A nanobody against a Bacillaceae methyltransferase

The target is a methyltransferase family protein from Bacillaceae: MGGHRFKPEKASKLLDPKRYELLQPEKMVREFGIQKEDMVADLGAGNGFFTLPMALYAKKVFAVDIEPKMLELLKERASEQGIENVQLIESDLDHIRLEDDSVDKALAAFVLHEVPNLERTLTEIKRILKPNGTLLIIEWEAVESEMGPPIHERIASDVLAAKAKEHGFTVEMIHPHPSFYVLVAK

The starting binder is a nanobody (VHH): QVQLQESGGGLVQAGGSLRLSCTASGRTFLIASMGWFRQAPGKDREFVAAISWYDGITDNAGSVKGRFTISRDNAKNTVYLQMNSLKPEDTAVYYCAAGSEYLVRTESEVDYWGQGTQVTVSS

Predicted complex (target, then binder):
């Protein structure tokens, strides 16, 4: 367990090299437009694939995940990189343990296809977002691809866009790659 | 919401080279790919080349394959078209194109157009 201090821009690569190459999280986070005063929620944070890059820009990142072991791994990786502005929140997404109007931006990356009640989750995301807040959704497109869950577990981009609109969001859709989409909801 | 500015066109002798540039500004987050189309006098606008913003995969029209290379500078939000071994039939107005789809190959996939830059290749 020798010297294992890593620079923040390399952390996501070490967590999952194939996912890193496909998603380019530092590039995507830069495009997210996080301001240095932003409070940000990473919904389904896992072991910090997006949390750690976002923490370089945000005032604070709330890393929300239902699995405490994932949050422990995230904590270790944040410490190794000297990242101190991450708060770990053990929570499901049906009842997010954050206050109303508490975040400027929320990221839901590859998590919405796993929630038991998408309608409830979208309601909770709307609740925690400030009135002018932004939700960024990254999800697998409903097509055959090398990575990702079986097609029947995926949410097609047009279906998710419609659901977000039903919850009061205006949406913009981008396909950076045939296998996944980015939905910006405001 | 997105503006595209082209440069680099001009007059060149057959067999010569030119490099076109196109810089995107505004809400560039909406761009997943950029590319080039061209329109010769009396002809329809046709696809030349495209590049994906995220993975750098490119596609070139058959008529320019091996002679034209598209590339991108991420830091400058700029795409380039290096045109080598130019022929008189390459004479056209060249248009920068951008869109939210993985690769802009057809006019229907283009969300934003540049104003066009003239390339003239003389014998």
């Amino acid at each position: 367990m020798g010297g294992h201090r890593f620079k923040p821009e390399k952390a996501s690569k070490l967590l999952d090299p194939k996912r890193y190459e496909l998603l380019q999280p530092e590039k995507m986070v830069r495009e997210f437009g996080i301001q240095k005063e932003d409070m940000v929620a990473d919904l389904g944070a896992g072991n910090g694939f997006f949390t750690l890059p976002m923490a370089l820009y945000a005032k604070k990142v709330f890393a929300v995940d239902i699995e405490p072991k994932m949050l422990e791994l995230l904590k270790e990786r944040a410490s190794e990189q000297g990242i101190e502005n991450v708060q770990l929140i053990e929570s499901d997404l049906d009842h997010i343990r954050l206050e109303d109007d508490s975040v400027d931006k929320a990221l839901a990356a590859f998590v919405l296809h796993e929630v038991p009640n998408l309608e409830r989750t979208l309601t909770e995301i709307k609740r925690i977002l400030k009135p002018n807040g932004t939700l960024l959704i990254i999800e697998w497109e409903a097509v055959e691809s090398e990575m990702g869950p079986p097609i029947h577990e995926r949410i097609a981009s047009d279906v998710l866009a419609a659901k977000a609109k039903e919850h009061g969001f205006t949406v913009e859709m981008i396909h950076p790659h045939p296998s996944f989409y980015v939905l910006v909801a405001k | 919401q997105v503006q595209l500015q082209e440069s680099g066109g001009g007059l060149v002798q057959a067999g010569g080279s030119l490099r076109l540039s196109c810089t995107a500004s505004g809400r560039t987050f909406l761009i997943a790919s950029m590319g080039w189309f061209r329109q010769a006098p009396g002809k329809d606008r046709e696809f030349v080349a495209a590049i994906s913003w995220y993975d750098g995969i490119t596609d070139n029209a058959g008529s320019v394959k091996g002679r034209f290379t598209i590339s991108r500078d991420n830091a400058k939000n700029t795409v380039y078209l290096q045109m080598n071994s130019l022929k008189p039939e390459d004479t056209a107005v060249y248009y920068c194109a951008a869109g939210s789809e993985y690769l802009v190959r057809t006019e229907s996939e283009v969300d934003y157009w540049g104003q066009g830059t003239q390339v003239t290749v003389s014998s």

The site spans a helical stretch of the target from K27 to F32, strand residues including L136, E172, I174, V184 and K186, and loop residues Q24 and H175 to P178. Numbering runs sequentially along each chain, without an antibody scheme, and residues belong to the binder unless I call them the target's. All structures and outcomes here are computed predictions, with nothing measured. Each design is made from the best one so far, the baseline, and compared with it.

We begin with E101->N + Y102->K in CDR3. E101 only grazes target H175, while Y102 makes a backbone-to-backbone hydrogen bond with it and lies against target H177 and P178. With these swaps in place, the binder is predicted to bind far worse, and the starting design stays. The variant has no reliable pose, so I can only suspect that losing the ring is costly.

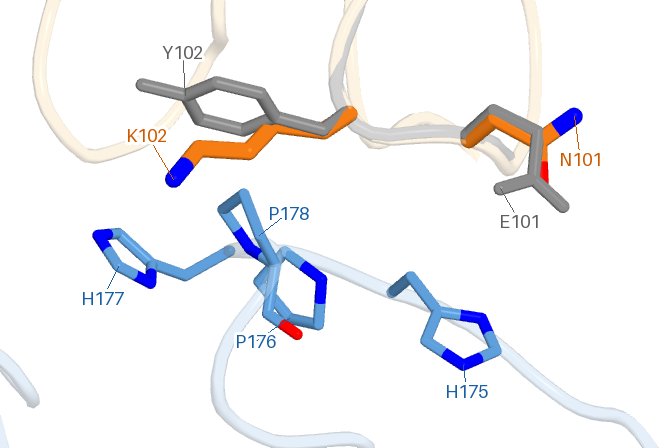
Y102->K + E101->N is laid onto the earlier pose beside target H175, P176, H177 and P178, with old side chains gray, new ones orange and target residues blue. In every panel, a dashed line is a polar contact in that particular model; the text goes by what most predictions agree on, which may be fewer bonds.

Next is F29->L + D111->A. F29 in CDR1 rests on target E31, L136, I174, V182 and V184, whereas D111 in CDR3 has no consistent contact. Relative to the baseline, the pair strengthens the predicted association, and both swaps carry forward. L29 packs against target E31 and V184 and gains a backbone hydrogen bond to that glutamate; A111 remains uninvolved. The smaller leucine may let the loop settle against the helix, though removing a charge at 111 could also contribute.

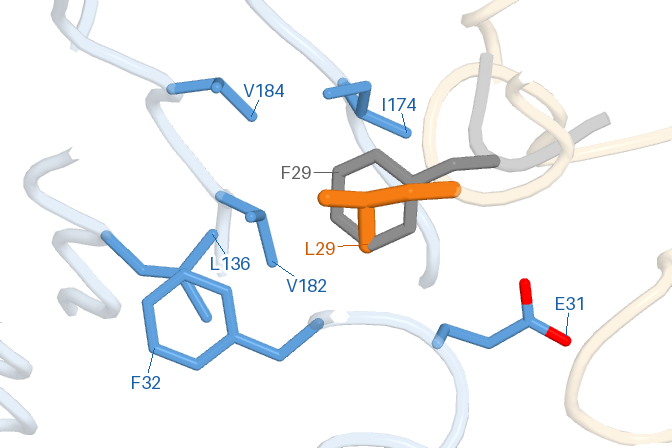
F29->L is shown among target E31, F32, L136, I174, V182 and V184.

S52->N + S100->N replaces two serines. S52 in CDR2 just reaches target P176, and S100 in CDR3 rests on target I174 while pairing its backbone with that of target H175. The swaps seem to enhance predicted affinity, giving a new baseline. N100 keeps the same contacts, and N52 now hydrogen-bonds to the backbone of target P176. W53 gains a hydrogen bond to target E31 and Y54 packs against it, although R72 comes near the like charge of target K27. The longer reach of N52 is a plausible cause, but neither swap is tested alone.

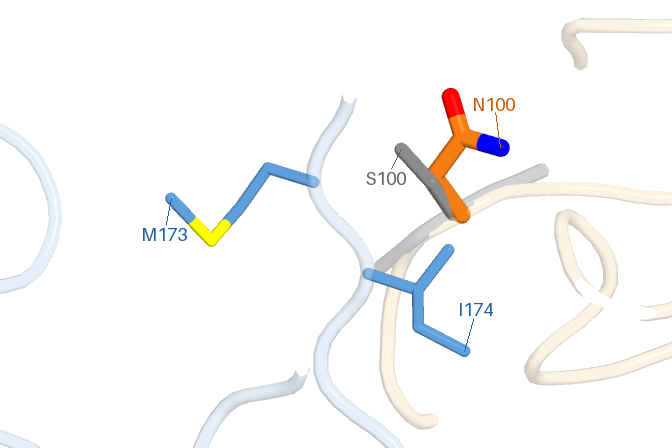
S100->N is shown beside target M173 and I174.

R27->K + Y102->F alters a CDR1 arginine, salt-bridged to target E172 and close to target K186, and the tyrosine on target H177 and P178. With both in place, the binder is expected to bind worse, so neither is kept. F102 retains the tyrosine's contacts, but K27 loses the salt bridge while staying near the positive target K186. Y54 also loses its backbone hydrogen bond to target Q24. The poorer charge balance at 27 looks the likelier cause.

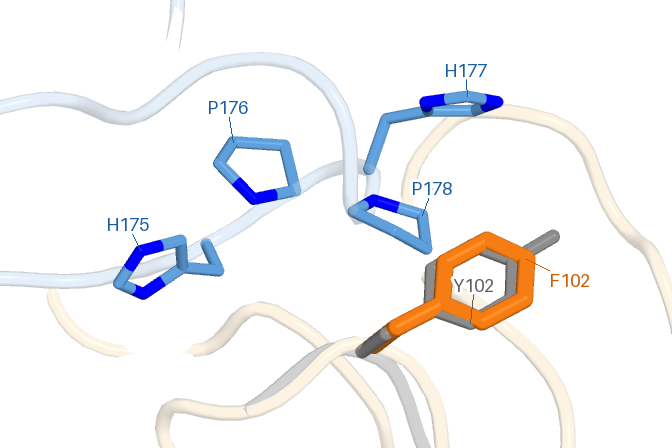
Y102->F is shown against target H175, P176, H177 and P178.

D55->N + E101->Q turns two acids into amides. D55 in CDR2 brushes target Q24 and H177, and E101 brushes target H175. The modelled association is stronger than the baseline's, and this design takes its place. Both new residues remain peripheral. Elsewhere, L29 gains packing on target L136 and W53 on target K27, Y54 trades its hydrogen bond to target Q24 for packing, and R72 no longer sits close to target K27. Shedding negative charge at the rim may help the loops settle, but the swapped residues' own contacts do not explain the gain.

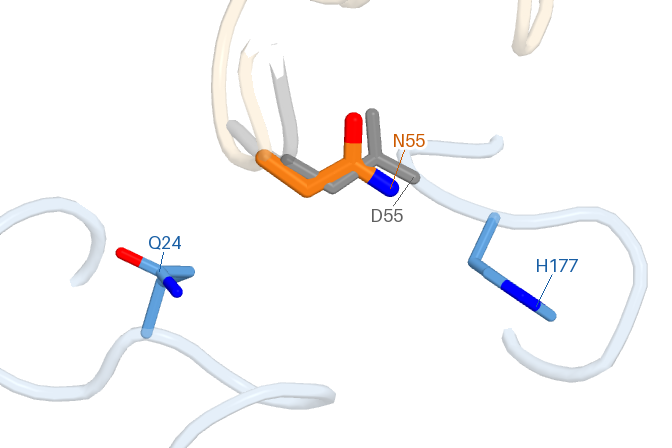
D55->N is shown near target Q24 and H177.

In T28->H + Y102->T, the outgoing CDR1 threonine hydrogen-bonds to target E31, and the tyrosine covers target H177 and P178. The pair seems to diminish predicted affinity greatly and is dropped. H28 makes only glancing contacts, R27 loses its salt bridge, and L29 loses packing on target E31 and L136. T102 keeps the backbone pairing and adds a hydrogen bond to the backbone of target H175, but no longer packs on target H177. The bulkier histidine may unseat CDR1 while threonine covers too little of the target loop.

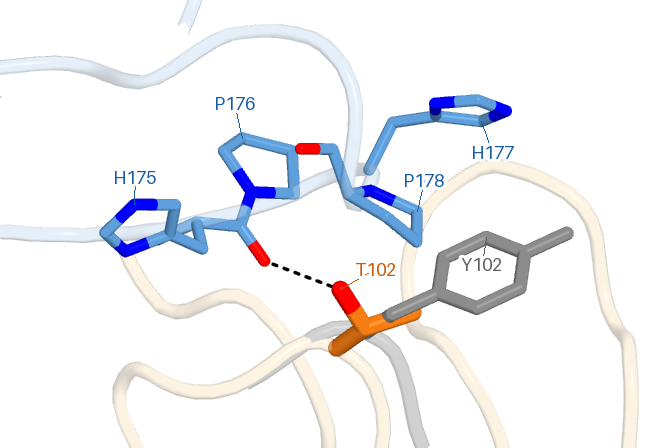
Y102->T is shown against target H175, P176, H177 and P178.

T28->L + Y102->F changes the same residues, the partner of target E31 and the ring on target H177 and P178. With these swaps, the binder is predicted to bind worse, and the baseline holds. F102 again preserves the contacts, while L28 packs on target E31 without a hydrogen bond. L29 picks up target F32, but framework N74 loses packing on target K27 and a backbone hydrogen bond to target R30. Nonpolar contact is probably a poor substitute for the threonine hydroxyl, although the tyrosine hydroxyl may matter too.

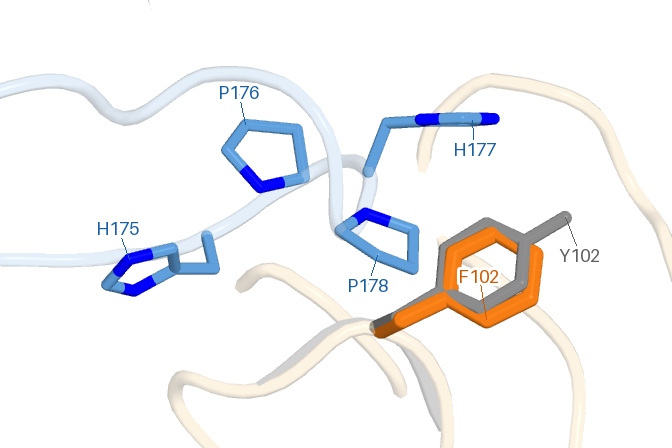
Y102->F is drawn with target H175, P176, H177 and P178.

Then comes T28->D + N100->Y. T28 bonds to target E31, and N100 sits on target I174 with its backbone paired to target H175. Relative to the baseline, the predicted association is much weaker, and the swaps are discarded. No trustworthy pose emerges. An aspartate might repel target E31 and a tyrosine might crowd the backbone pairing, but both ideas are conjecture.

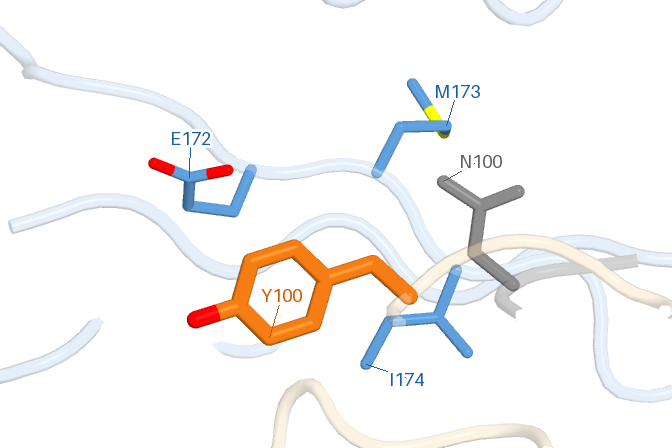
N100->Y is shown beside target E172, M173 and I174.

Y54->K + Y102->R exchanges two rings for positive side chains. Y54 in CDR2 lies across target Q24, K27, M28, E31 and P176, and Y102 along target H175 to P178. Computed affinity falls sharply, so the baseline stays. The binder adopts a different pose, where K54 has no stable partner and R102 merely skims target P68 and E90, outside the site. Flexible, charged chains presumably cannot supply the broad packing of the rings.

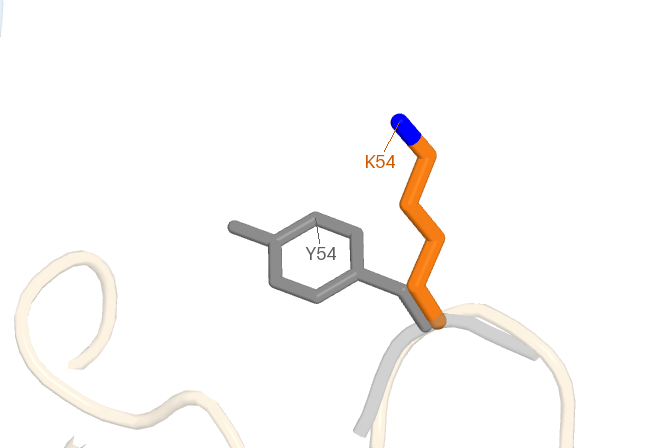
Y54->K is shown with the old binder laid onto the new pose, with no target residue near enough to draw.

N52->S + Y102->E restores serine where asparagine bonds to the backbone of target P176, and replaces the ring on target H177 and P178. With this pair in place, the binder is expected to bind far worse, and it is set aside. E102 keeps the backbone pairing and packs along target P176 to P178. S52 loses the hydrogen bond, W53 and Y54 lose their respective bond and packing with target E31, and L29 leaves target L136. This largely reverses the contacts that arrived with N52, suggesting that it positions CDR2, though the charge at 102 may share the blame.

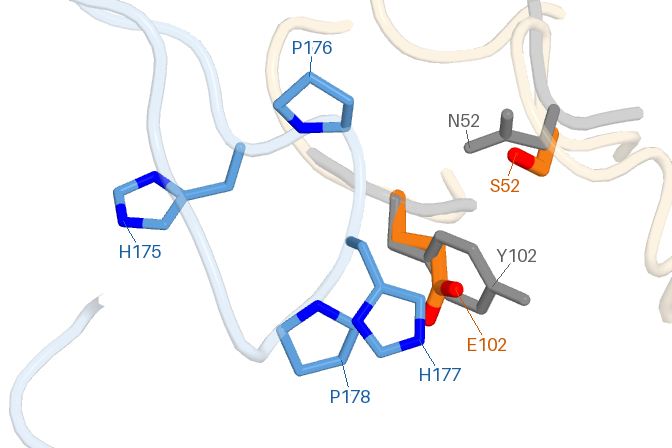
Y102->E + N52->S is shown around target H175, P176, H177 and P178.

L30->F + A32->G acts on CDR1, where L30 leans on target E172 and A32 on target I174. The swaps greatly weaken the modelled association and are not kept. With no dependable pose, there are no contacts to interpret. Phenylalanine may be too large here, or glycine may loosen the loop.

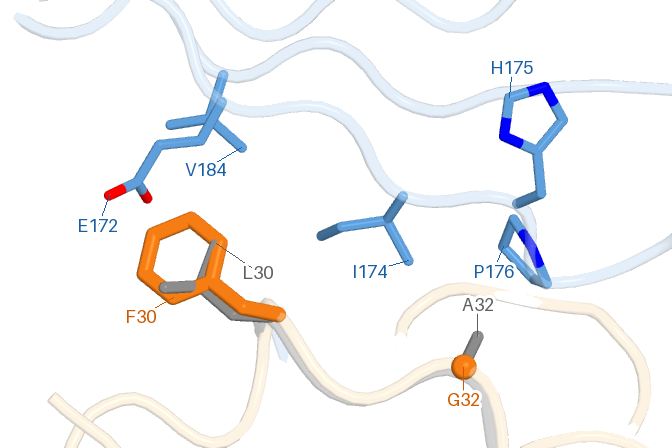
L30->F + A32->G is shown with target E172, I174, H175, P176 and V184.

T28->S + L29->F changes neighbors that both hydrogen-bond to target E31, with L29 also packing on it and on target L136 and V184. The pair seems to cut predicted affinity steeply, leaving the baseline unchanged. S28 has no lasting contact, F29 only grazes target E31, and W53 and Y54 lose their packing on target K27. This fits the earlier result favoring the design with leucine at 29, although threonine's methyl group may also help shape the loop.

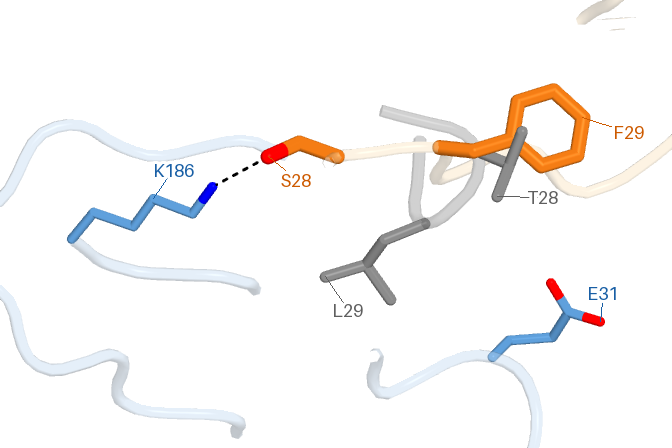
L29->F + T28->S is shown near target E31 and K186, with the old binder laid onto the new pose.

In W53->Y + Y102->L, the CDR2 tryptophan packs on target K27 and E31 and hydrogen-bonds to the latter, while the tyrosine lies on target H177 and P178. With both replaced, the binder is predicted to bind far worse, and the design is dropped. Its pose is too uncertain to read. Tyrosine may not reproduce the indole's bonding geometry, and leucine lacks a flat face for the target loop.

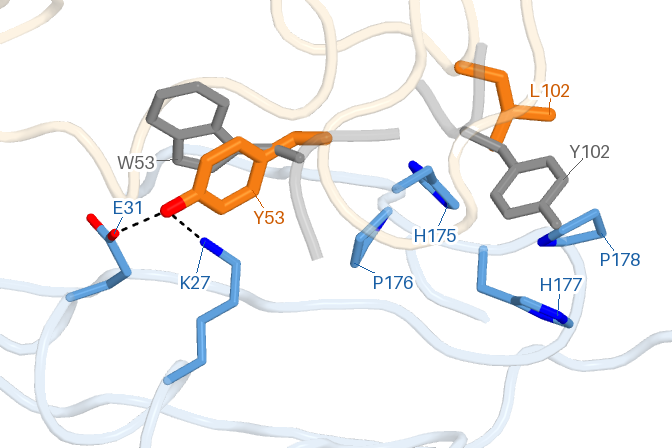
Y102->L + W53->Y is shown with target K27, E31, H175, P176, H177 and P178.

R27->K + N52->M replaces the salt-bridge partner of target E172 and the hydrogen-bond partner of target P176. Relative to the baseline, the predicted association is far weaker, so neither carries forward. K27 again misses the bridge and remains near target K186. M52 packs on target H177 but cannot donate a side-chain hydrogen bond, and W53 and Y54 lose the same interactions with target E31 as when serine returned. That repetition supports an organizing role for N52.

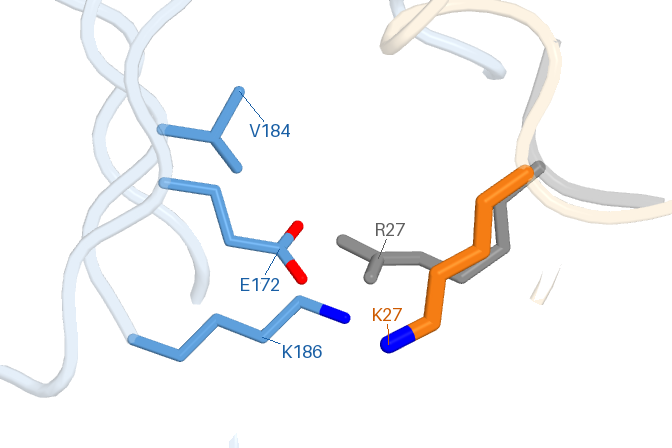
R27->K is shown beside target E172, V184 and K186.

R27->S + I31->L changes the arginine bridged to target E172 and a CDR1 isoleucine that scarcely reaches target I174. The swaps seem to diminish computed affinity greatly, and the baseline stands. S27 has no steady partner, L31 stays marginal, and L29, W53 and Y54 each lose some packing, though Y54 gains target I174. Any relief from repulsion by target K186 apparently fails to repay the lost bridge.

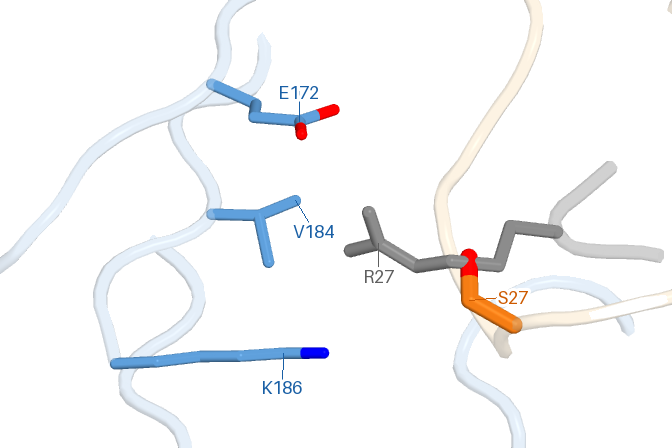
R27->S is shown beside target E172, V184 and K186.

R27->Y + Y54->L replaces that same partner of target E172, along with the ring spanning target Q24, K27, M28, E31 and P176. With these in place, the binder is expected to bind worse, and the swaps are not kept. Y27 gives up the bridge but packs on target V184 and K186. L54 packs only on target Q24 and M28, with a backbone hydrogen bond to the former. These substitute contacts may be why the loss is not larger.

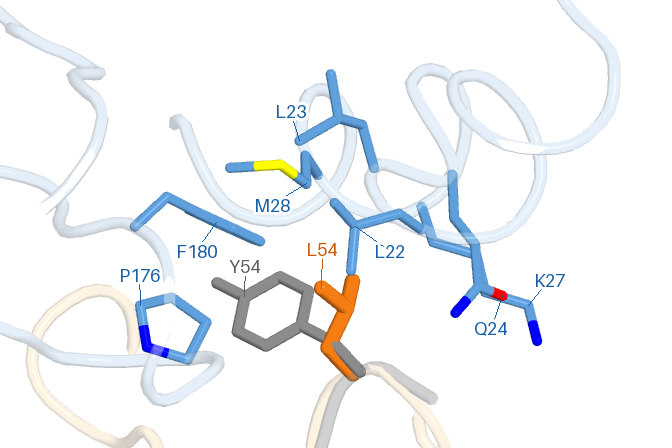
Y54->L is shown among target L22, L23, Q24, K27, M28, P176 and F180.

The best design overall carries F29->L + S52->N + D55->N + S100->N + E101->Q + D111->A. It is predicted to bind far better than the start, with a confidently modelled interface: QVQLQESGGGLVQAGGSLRLSCTASGRTLLIASMGWFRQAPGKDREFVAAINWYNGITDNAGSVKGRFTISRDNAKNTVYLQMNSLKPEDTAVYYCAAGNQYLVRTESEVAYWGQGTQVTVSS

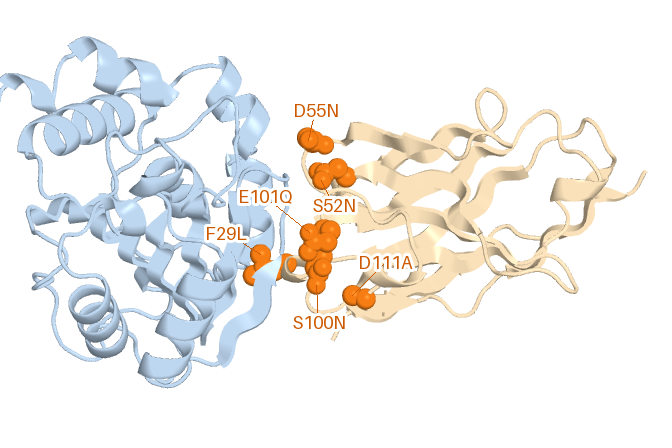
The final complex is shown with the target pale blue, the binder pale orange and side chains that differ from the start as orange spheres.

Because the swaps come in pairs, preferences at single positions are inferences. In CDR1, the predictions favor arginine at 27 to reach target E172, threonine at 28 to hydrogen-bond to target E31, and a compact leucine at 29 against target L136 and V184, with L30 and A32 resting on the target strand. In CDR2, they favor asparagine at 52 for the backbone of target P176, and the broad rings of W53 and Y54 against the target helix, where framework N74 and N77 add hydrogen bonds. In CDR3, they favor a modest side chain at 100 and tyrosine at 102, both backbones bonded to target H175 and the ring lying on target H177 and P178.

The predictions also lean toward neutral residues over acids at 55, 101 and 111. They disfavor giving up the salt bridge or the polar contacts at 28 and 52, adding bulk at 28 to 30 or at 100, and replacing the interface rings with charged or smaller side chains.